# Side-chain substitutions in a nanobody against the RimM PRC barrel

The site on the PRC barrel domain of ribosome maturation factor RimM, from Leptospira borgpetersenii serovar Hardjo-bovis, poses a mixed chemical problem. An acidic strand edge lies beside hydrophobic side chains and histidine-bearing loops, so a binder must cover nonpolar surface while satisfying the polar groups it takes out of water. All structures and binding outcomes here come from computational prediction, not measurement.

Target sequence: KDEFYVRDLIGLQAIDEFGKSLNWKLTDIQDNPAHPILVFSKSEEEEILIPFLHVFVGELNLEKKTIVLIQPELWN

Starting nanobody: EVQLVESGGGLVQPGGSLRLSCAASGSISSINGMAWYRQAPGKGRELVAGIDSDGDTRYADSVKGRFTISRDNAKNTLYLQMNSLRPEDTAVYYCAFIVLSFSERKLTYYWGQGTLVTVSS

Backbone model:
């Protein structure tokens, strides 16, 4: 198994499944009754809330500091 | 702990179908997501399909329309129905169960040992 503390995931850069950076950084993971919510900073003034499935079915890479989002276009 | 065992792999001709199963055993806590990954020789492991606790699904573009992920909540079993198989689908397929603990603020990926799928005439 692989284990990751949330504090060590803060700052991961979102990329698409082809490796292209979206310039979104993970800032928090929030509890939600239906499913966890990932909070990304898109800019200094804008946050994006993405449900677990769109992130946790993608690959995490702590050495490259990236997280893969599937179908990121759904979260304009 | 959770132990995952994949099954259902094998040799199949192009255009054929296979159904993969992933059975979980051990102490099963609340699971936030389940997914299939695959790894072809000489390549990294890539996501194939995922399903969350609400039943929402996502697929890699390369398999959309051909593969279907599903789960049996009562048995904690994950399935992948693979139709219209192509030689490029040849890989070892791994299931993953994903757990987020808010009390520990920790994300855990449990991996299976893999099942080989070979698509060749």
């Amino acid at each position: 198994k692989d284990e990751f503390y949330v504090r060590d995931l803060i700052g991961l850069q979102a990329i698409d499944e082809f490796g292209k950076s979206l310039n979104w950084k993970l800032t928090d993971i929030q509890d939600n009754p239906a499913h966890p919510i990932l909070v990304f900073s898109k800019s200094e003034e804008e946050e994006i809330l993405i449900p677990f499935l769109h992130v946790f079915v993608g690959e995490l890479n702590l050495e490259k500091k990236t997280i893969v989002l599937i179908q990121p276009e759904l979260w304009n | 702990e959770v132990q995952l065992v994949e099954s259902g792999g094998g040799l199949v001709q192009p255009g054929g179908s296979l159904r993969l199963s992933c059975a979980a055993s051990g102490s099963i806590s609340s699971i936030n997501g389940m997914a299939w990954y695959r790894q072809a020789p000489g390549k990294g492991r890539e996501l194939v399909a995922g399903i969350d606790s609400d039943g929402d699904t996502r697929y890699a573009d390369s398999v959309k329309g051909r593969f279907t992920i599903s789960r049996d909540n009562a048995k904690n079993t994950l399935y992948l129905q693979m139709n219209s198989l192509r030689p490029e689908d040849t890989a070892v397929y791994y299931c993953a169960f994903i757990v987020l603990s808010f009390s520990e603020r920790k994300l855990t990926y449990y991996w299976g040992q893999g099942t080989l799928v070979t698509v060749s005439s």

Residues are numbered sequentially along each chain, without an antibody numbering scheme. In the starting model, the nanobody's CDR3 pairs with the backbone of target D2, F4 and V6, while CDR2 rests against target L53 and I70. Every substitution is in the nanobody, and each variant is compared with the parent sequence, the best design up to that point.

## 1. L107E and Y109F

Combining L107E and Y109F in CDR3 sharply decreases predicted affinity. In the parent, both residues pair with the target strand, L107 lying against target F4 and F52 and Y109 against F4 and L60. The variant cannot be placed reliably, so its contacts are unknown. A carboxylate among aromatic rings is a plausible cost, but the substitutions are not separated here.

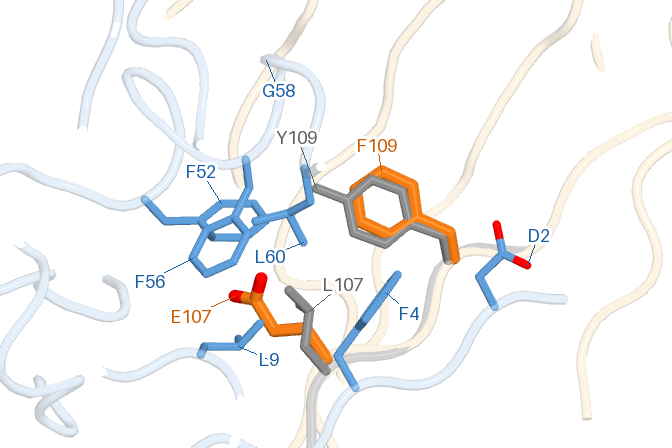
L107E and Y109F overlaid on the parent's pose near target D2, F4, F52 and L60, with old side chains gray, new ones orange and target residues blue. Dashes in these pictures mark polar contacts in a single prediction; a bond that most other predictions lack is treated as absent in the text.

## 2. D56G and R105K

With D56G in CDR2 and R105K in CDR3, predicted affinity increases. D56 has no stable target contact, and glycine only grazes target V55. K105 keeps arginine's backbone pairing and side-chain contact with target V6, but gives up the salt bridge to D28 and the hydrogen bond to I29. Nanobody F102 gains contact with target I29, while Y109 leaves target L60. These changes do not clearly explain the gain, and both substitutions enter the parent sequence.

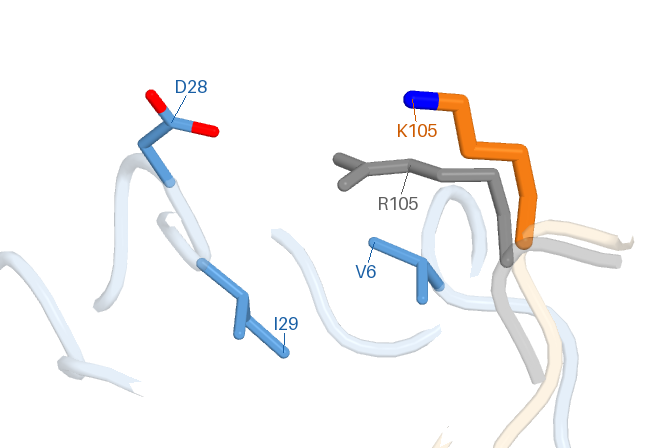
R105K with target V6, D28 and I29.

## 3. S53L and F102Y

S53L in CDR2 together with F102Y in CDR3 causes a large decrease in predicted affinity. S53 brushes target A34, whereas leucine finds no lasting partner. F102 covers target I29, Q30, D31 and P36, but tyrosine retains only D31 and P36. The added hydroxyl may displace the ring, although S53L could also contribute.

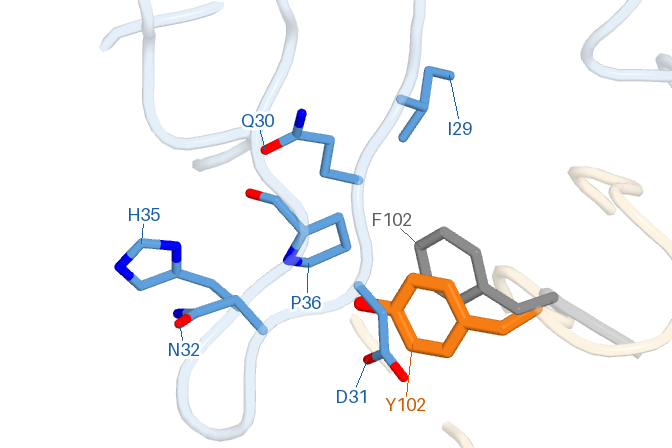
F102Y with target I29, Q30, D31 and P36.

## 4. Y109F

Y109F alone decreases predicted affinity. Like tyrosine, phenylalanine pairs with the backbone of target D2 and touches F4, though nanobody L107 loses its own contact with F4. No hydroxyl contact accounts for the result, but a polar tip may suit this position beside an acidic strand.

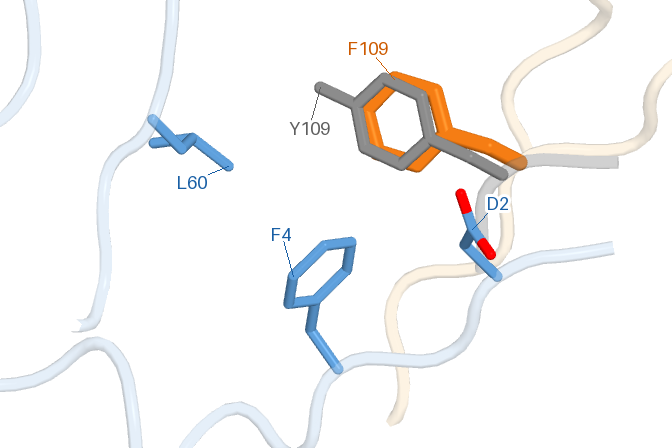
Y109F with target D2, F4 and L60.

## 5. R58Y and F102R

Predicted affinity decreases steeply when R58Y in CDR2 accompanies F102R. Y58 touches target H54, V55 and I70 as arginine does. R102 forms a salt bridge with target D31 and a hydrogen bond to the backbone of target N32, but abandons I29, Q30 and P36. Lost nonpolar coverage is a possible cause, as is the missing charge at position 58.

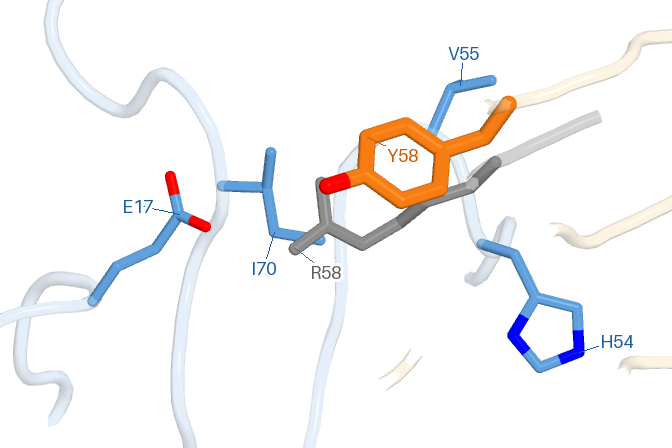
R58Y with target H54, V55 and I70.

## 6. K106A

The CDR3 substitution K106A decreases predicted affinity. Alanine still touches target E3 but cannot reproduce lysine's salt bridge, and nanobody E104 now lies close to that same carboxylate. Lysine probably serves both to pair with E3 and to offset this repulsion. A new hydrogen bond from nanobody T108 to E3 apparently does not compensate.

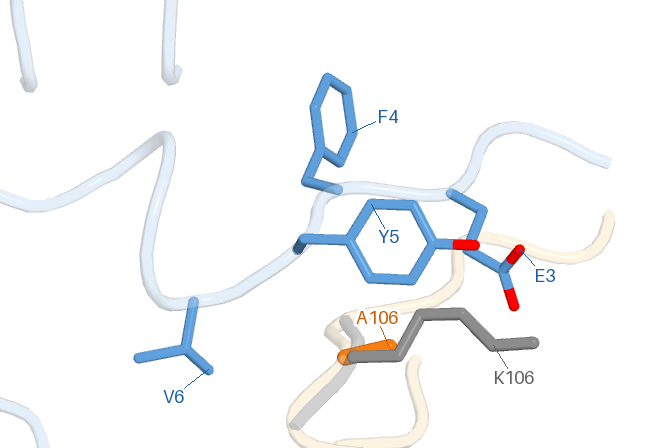
K106A with target E3, F4, Y5 and V6.

## 7. Y109R

Y109R leaves predicted affinity essentially unchanged, and the parent is retained. Arginine preserves the backbone pairing with target D2 and exchanges ring contact with F4 for salt bridges to D2 and E59. Nanobody L107 also loses contact with target L9. The gains and losses appear to balance, consistent with position 109 accepting a long side chain with a polar end.

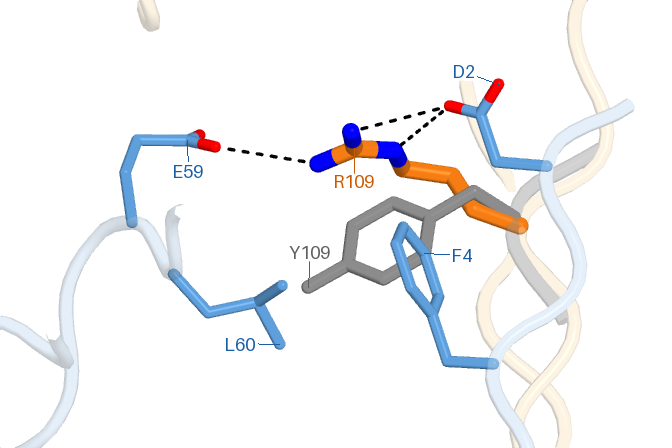
Y109R with target D2, F4 and E59.

## 8. F102R

On its own, F102R decreases predicted affinity. Arginine again binds target D31 and the backbone of target N32 at the expense of I29, Q30 and P36, and nanobody L107 slips from target F4 and L9. Exposed polar contacts, which compete with water, seem a poor exchange for the ring's coverage. The larger decrease in variant 5 suggests that R58Y carries a cost of its own.

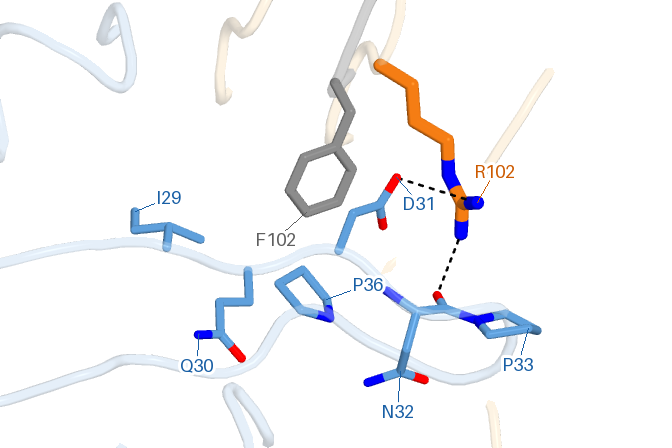
F102R with target I29, Q30, D31, N32 and P36.

## 9. D54K and Y110W

Pairing D54K in CDR2 with Y110W in CDR3 gives a decrease in predicted affinity. Position 54 trades a glancing contact with target L53 for one with A34, and tryptophan rests on target K1 as tyrosine does. The pose shifts, and nanobody D52 loses its hydrogen bonds to the backbone of target H54 and V55. That loss may outweigh new contacts near target I70, but cannot be assigned to either substitution.

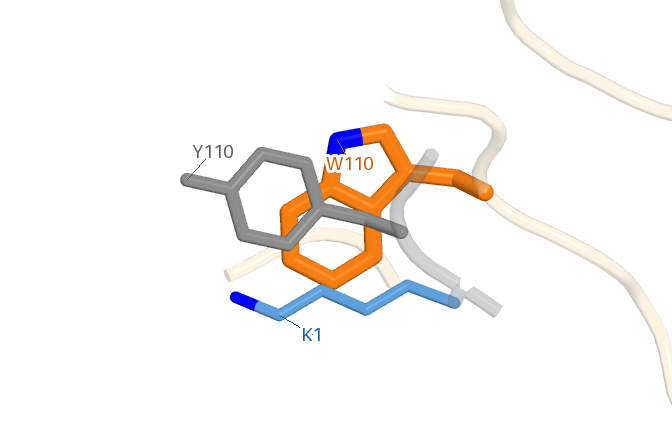
Y110W with target K1.

## 10. G33M

Predicted affinity increases with G33M in CDR1. Glycine scarcely reaches target H54, whereas methionine lies across F52, L53 and H54. Nanobody R58 also gains a hydrogen bond to the backbone of target V57, and L100 reaches target I29. The flexible nonpolar side chain probably fills vacant space against the target loop. G33M joins the parent sequence.

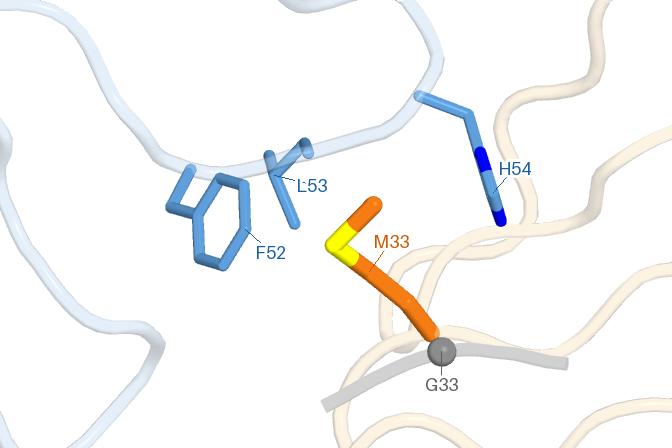
G33M with target F52, L53 and H54.

## 11. G50T and Y110H

A large decrease in predicted affinity follows G50T in CDR2 combined with Y110H. Threonine presses against target H54, which glycine only skims, while histidine keeps little of tyrosine's contact with target K1. Nanobody N32, M34 and R58 lose hydrogen bonds to target F52, H54 and V57, respectively. Crowding of this loop is a reasonable explanation, though Y110H may share the cost.

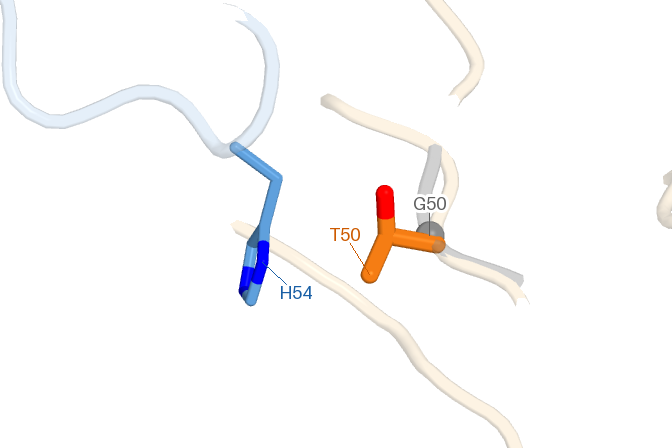
G50T with target H54.

## 12. M34K and T108I

M34K in CDR1 and T108I in CDR3 together increase predicted affinity. Position 34 keeps its backbone hydrogen bond to target H54, and position 108 stays against target K1 and E3. Isoleucine may better cover the aliphatic parts of those side chains, but the unchanged contacts neither explain the gain nor identify its source. Both substitutions are carried forward.

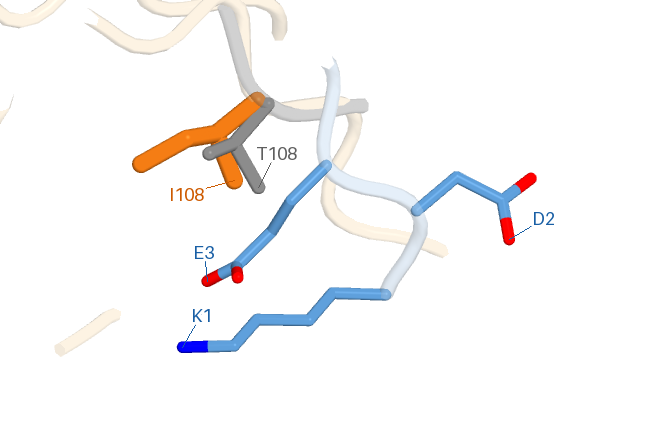
T108I with target K1, D2 and E3.

## 13. D52P and F102L

With D52P in CDR2 and F102L, predicted affinity decreases greatly. Nanobody D52 touches target L53 and H54 and hydrogen-bonds to the backbone of H54 and V55, but proline keeps only the L53 contact. Leucine at 102 no longer reaches target I29 or Q30, and nanobody M33 loses target F52 and L53. Either substitution could be responsible.

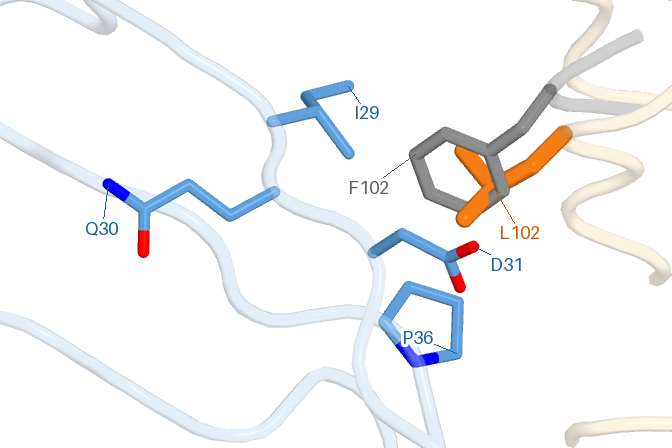
F102L with target I29, Q30, D31 and P36.

## 14. R58T

Shortening the side chain through R58T decreases predicted affinity. Arginine hydrogen-bonds to the backbone of target H54 and V57 and reaches I70, while threonine merely touches H54. The position appears to need both length and hydrogen-bond donors, which would also fit the suspected cost of tyrosine.

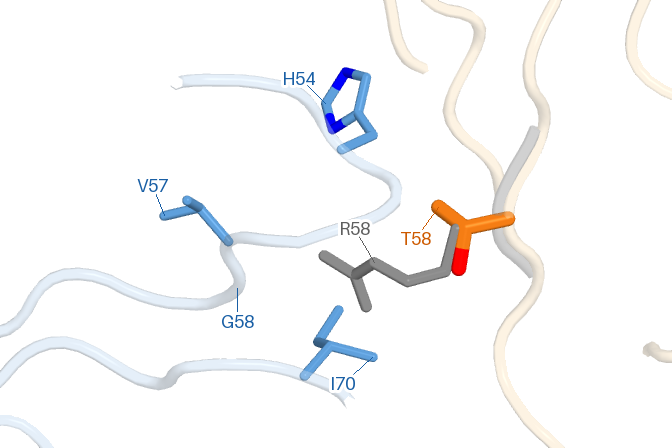
R58T with target H54, V57 and I70.

## 15. D52N

D52N produces a large decrease in predicted affinity. Although similar in size to aspartate, asparagine keeps only the contact with target L53 and loses the hydrogen bonds to H54 and V55. Nanobody N32 and R58 also lose hydrogen bonds to the same loop. The carboxylate probably anchors this region by accepting from backbone NH groups, a role that a neutral amide fills poorly and proline cannot fill.

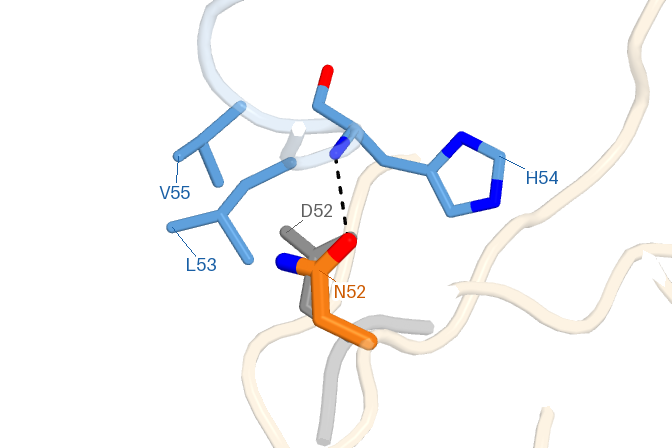
D52N with target L53, H54 and V55.

## 16. G50N

Predicted affinity decreases drastically with G50N. Asparagine makes no persistent target contact in place of glycine's faint one with H54. Meanwhile, nanobody K34 and R58 lose hydrogen bonds to target H54, and N32 loses its bond to target F52. The added side chain seems to obstruct the loop's close approach.

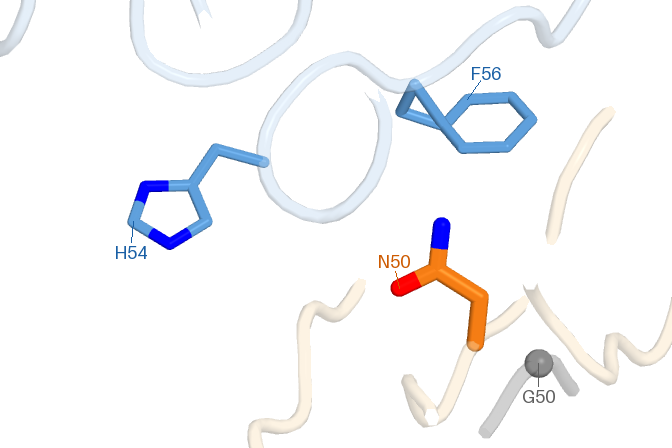
G50N with target H54 and F56.

## 17. G50Q

G50Q causes a steep decrease in predicted affinity. Unlike glycine, glutamine makes firm contact and a hydrogen bond with target H54. However, nanobody R58 exchanges its bonds to the backbone of target H54 and V57 for a salt bridge with E17, and N32 again loses its bond to target F52. Every replacement tried at position 50 is accompanied by a disrupted network, suggesting that the space glycine leaves matters more than direct contact.

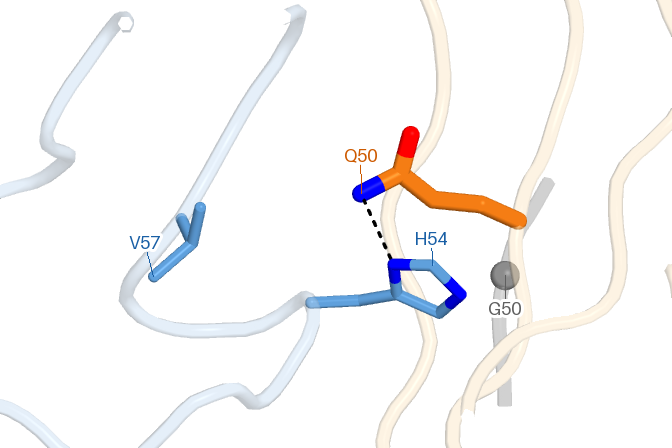
G50Q with target H54 and V57.

## Final design and requirements of the site

The best design is variant 12, which carries G33M, M34K, D56G, R105K and T108I. Its interface is modelled with confidence, and its predicted affinity is far higher than that of the starting nanobody.

Final sequence: EVQLVESGGGLVQPGGSLRLSCAASGSISSINMKAWYRQAPGKGRELVAGIDSDGGTRYADSVKGRFTISRDNAKNTLYLQMNSLRPEDTAVYYCAFIVLSFSEKKLIYYWGQGTLVTVSS

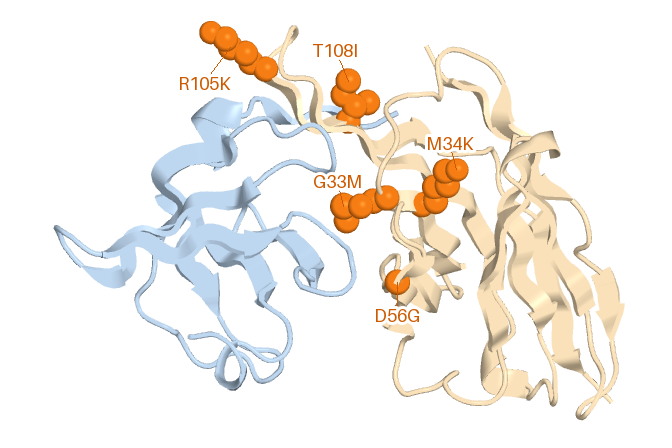
The final complex, with the target pale blue, the nanobody pale orange and side chains that differ from the start as orange spheres.

Along the target's N-terminal strand, the predictions favor backbone pairing through nanobody positions 105, 107 and 109. This is supported by a positive charge at 106 for target E3 and a leucine at 107 against target F4, L9 and F52. Position 109 accepts tyrosine or arginine better than phenylalanine. Position 102 favors phenylalanine across target I29 to P36, even over a salt bridge.

At the target loop from F52 to V57, the predictions favor a nonpolar methionine at nanobody position 33, a carboxylate at 52, a long hydrogen-bond donor such as arginine at 58, and glycine at 50. The changes to avoid are those that add bulk at 50, neutralize 52 or 106, shorten 58, or gain a local contact at the expense of hydrogen bonds to this loop's backbone.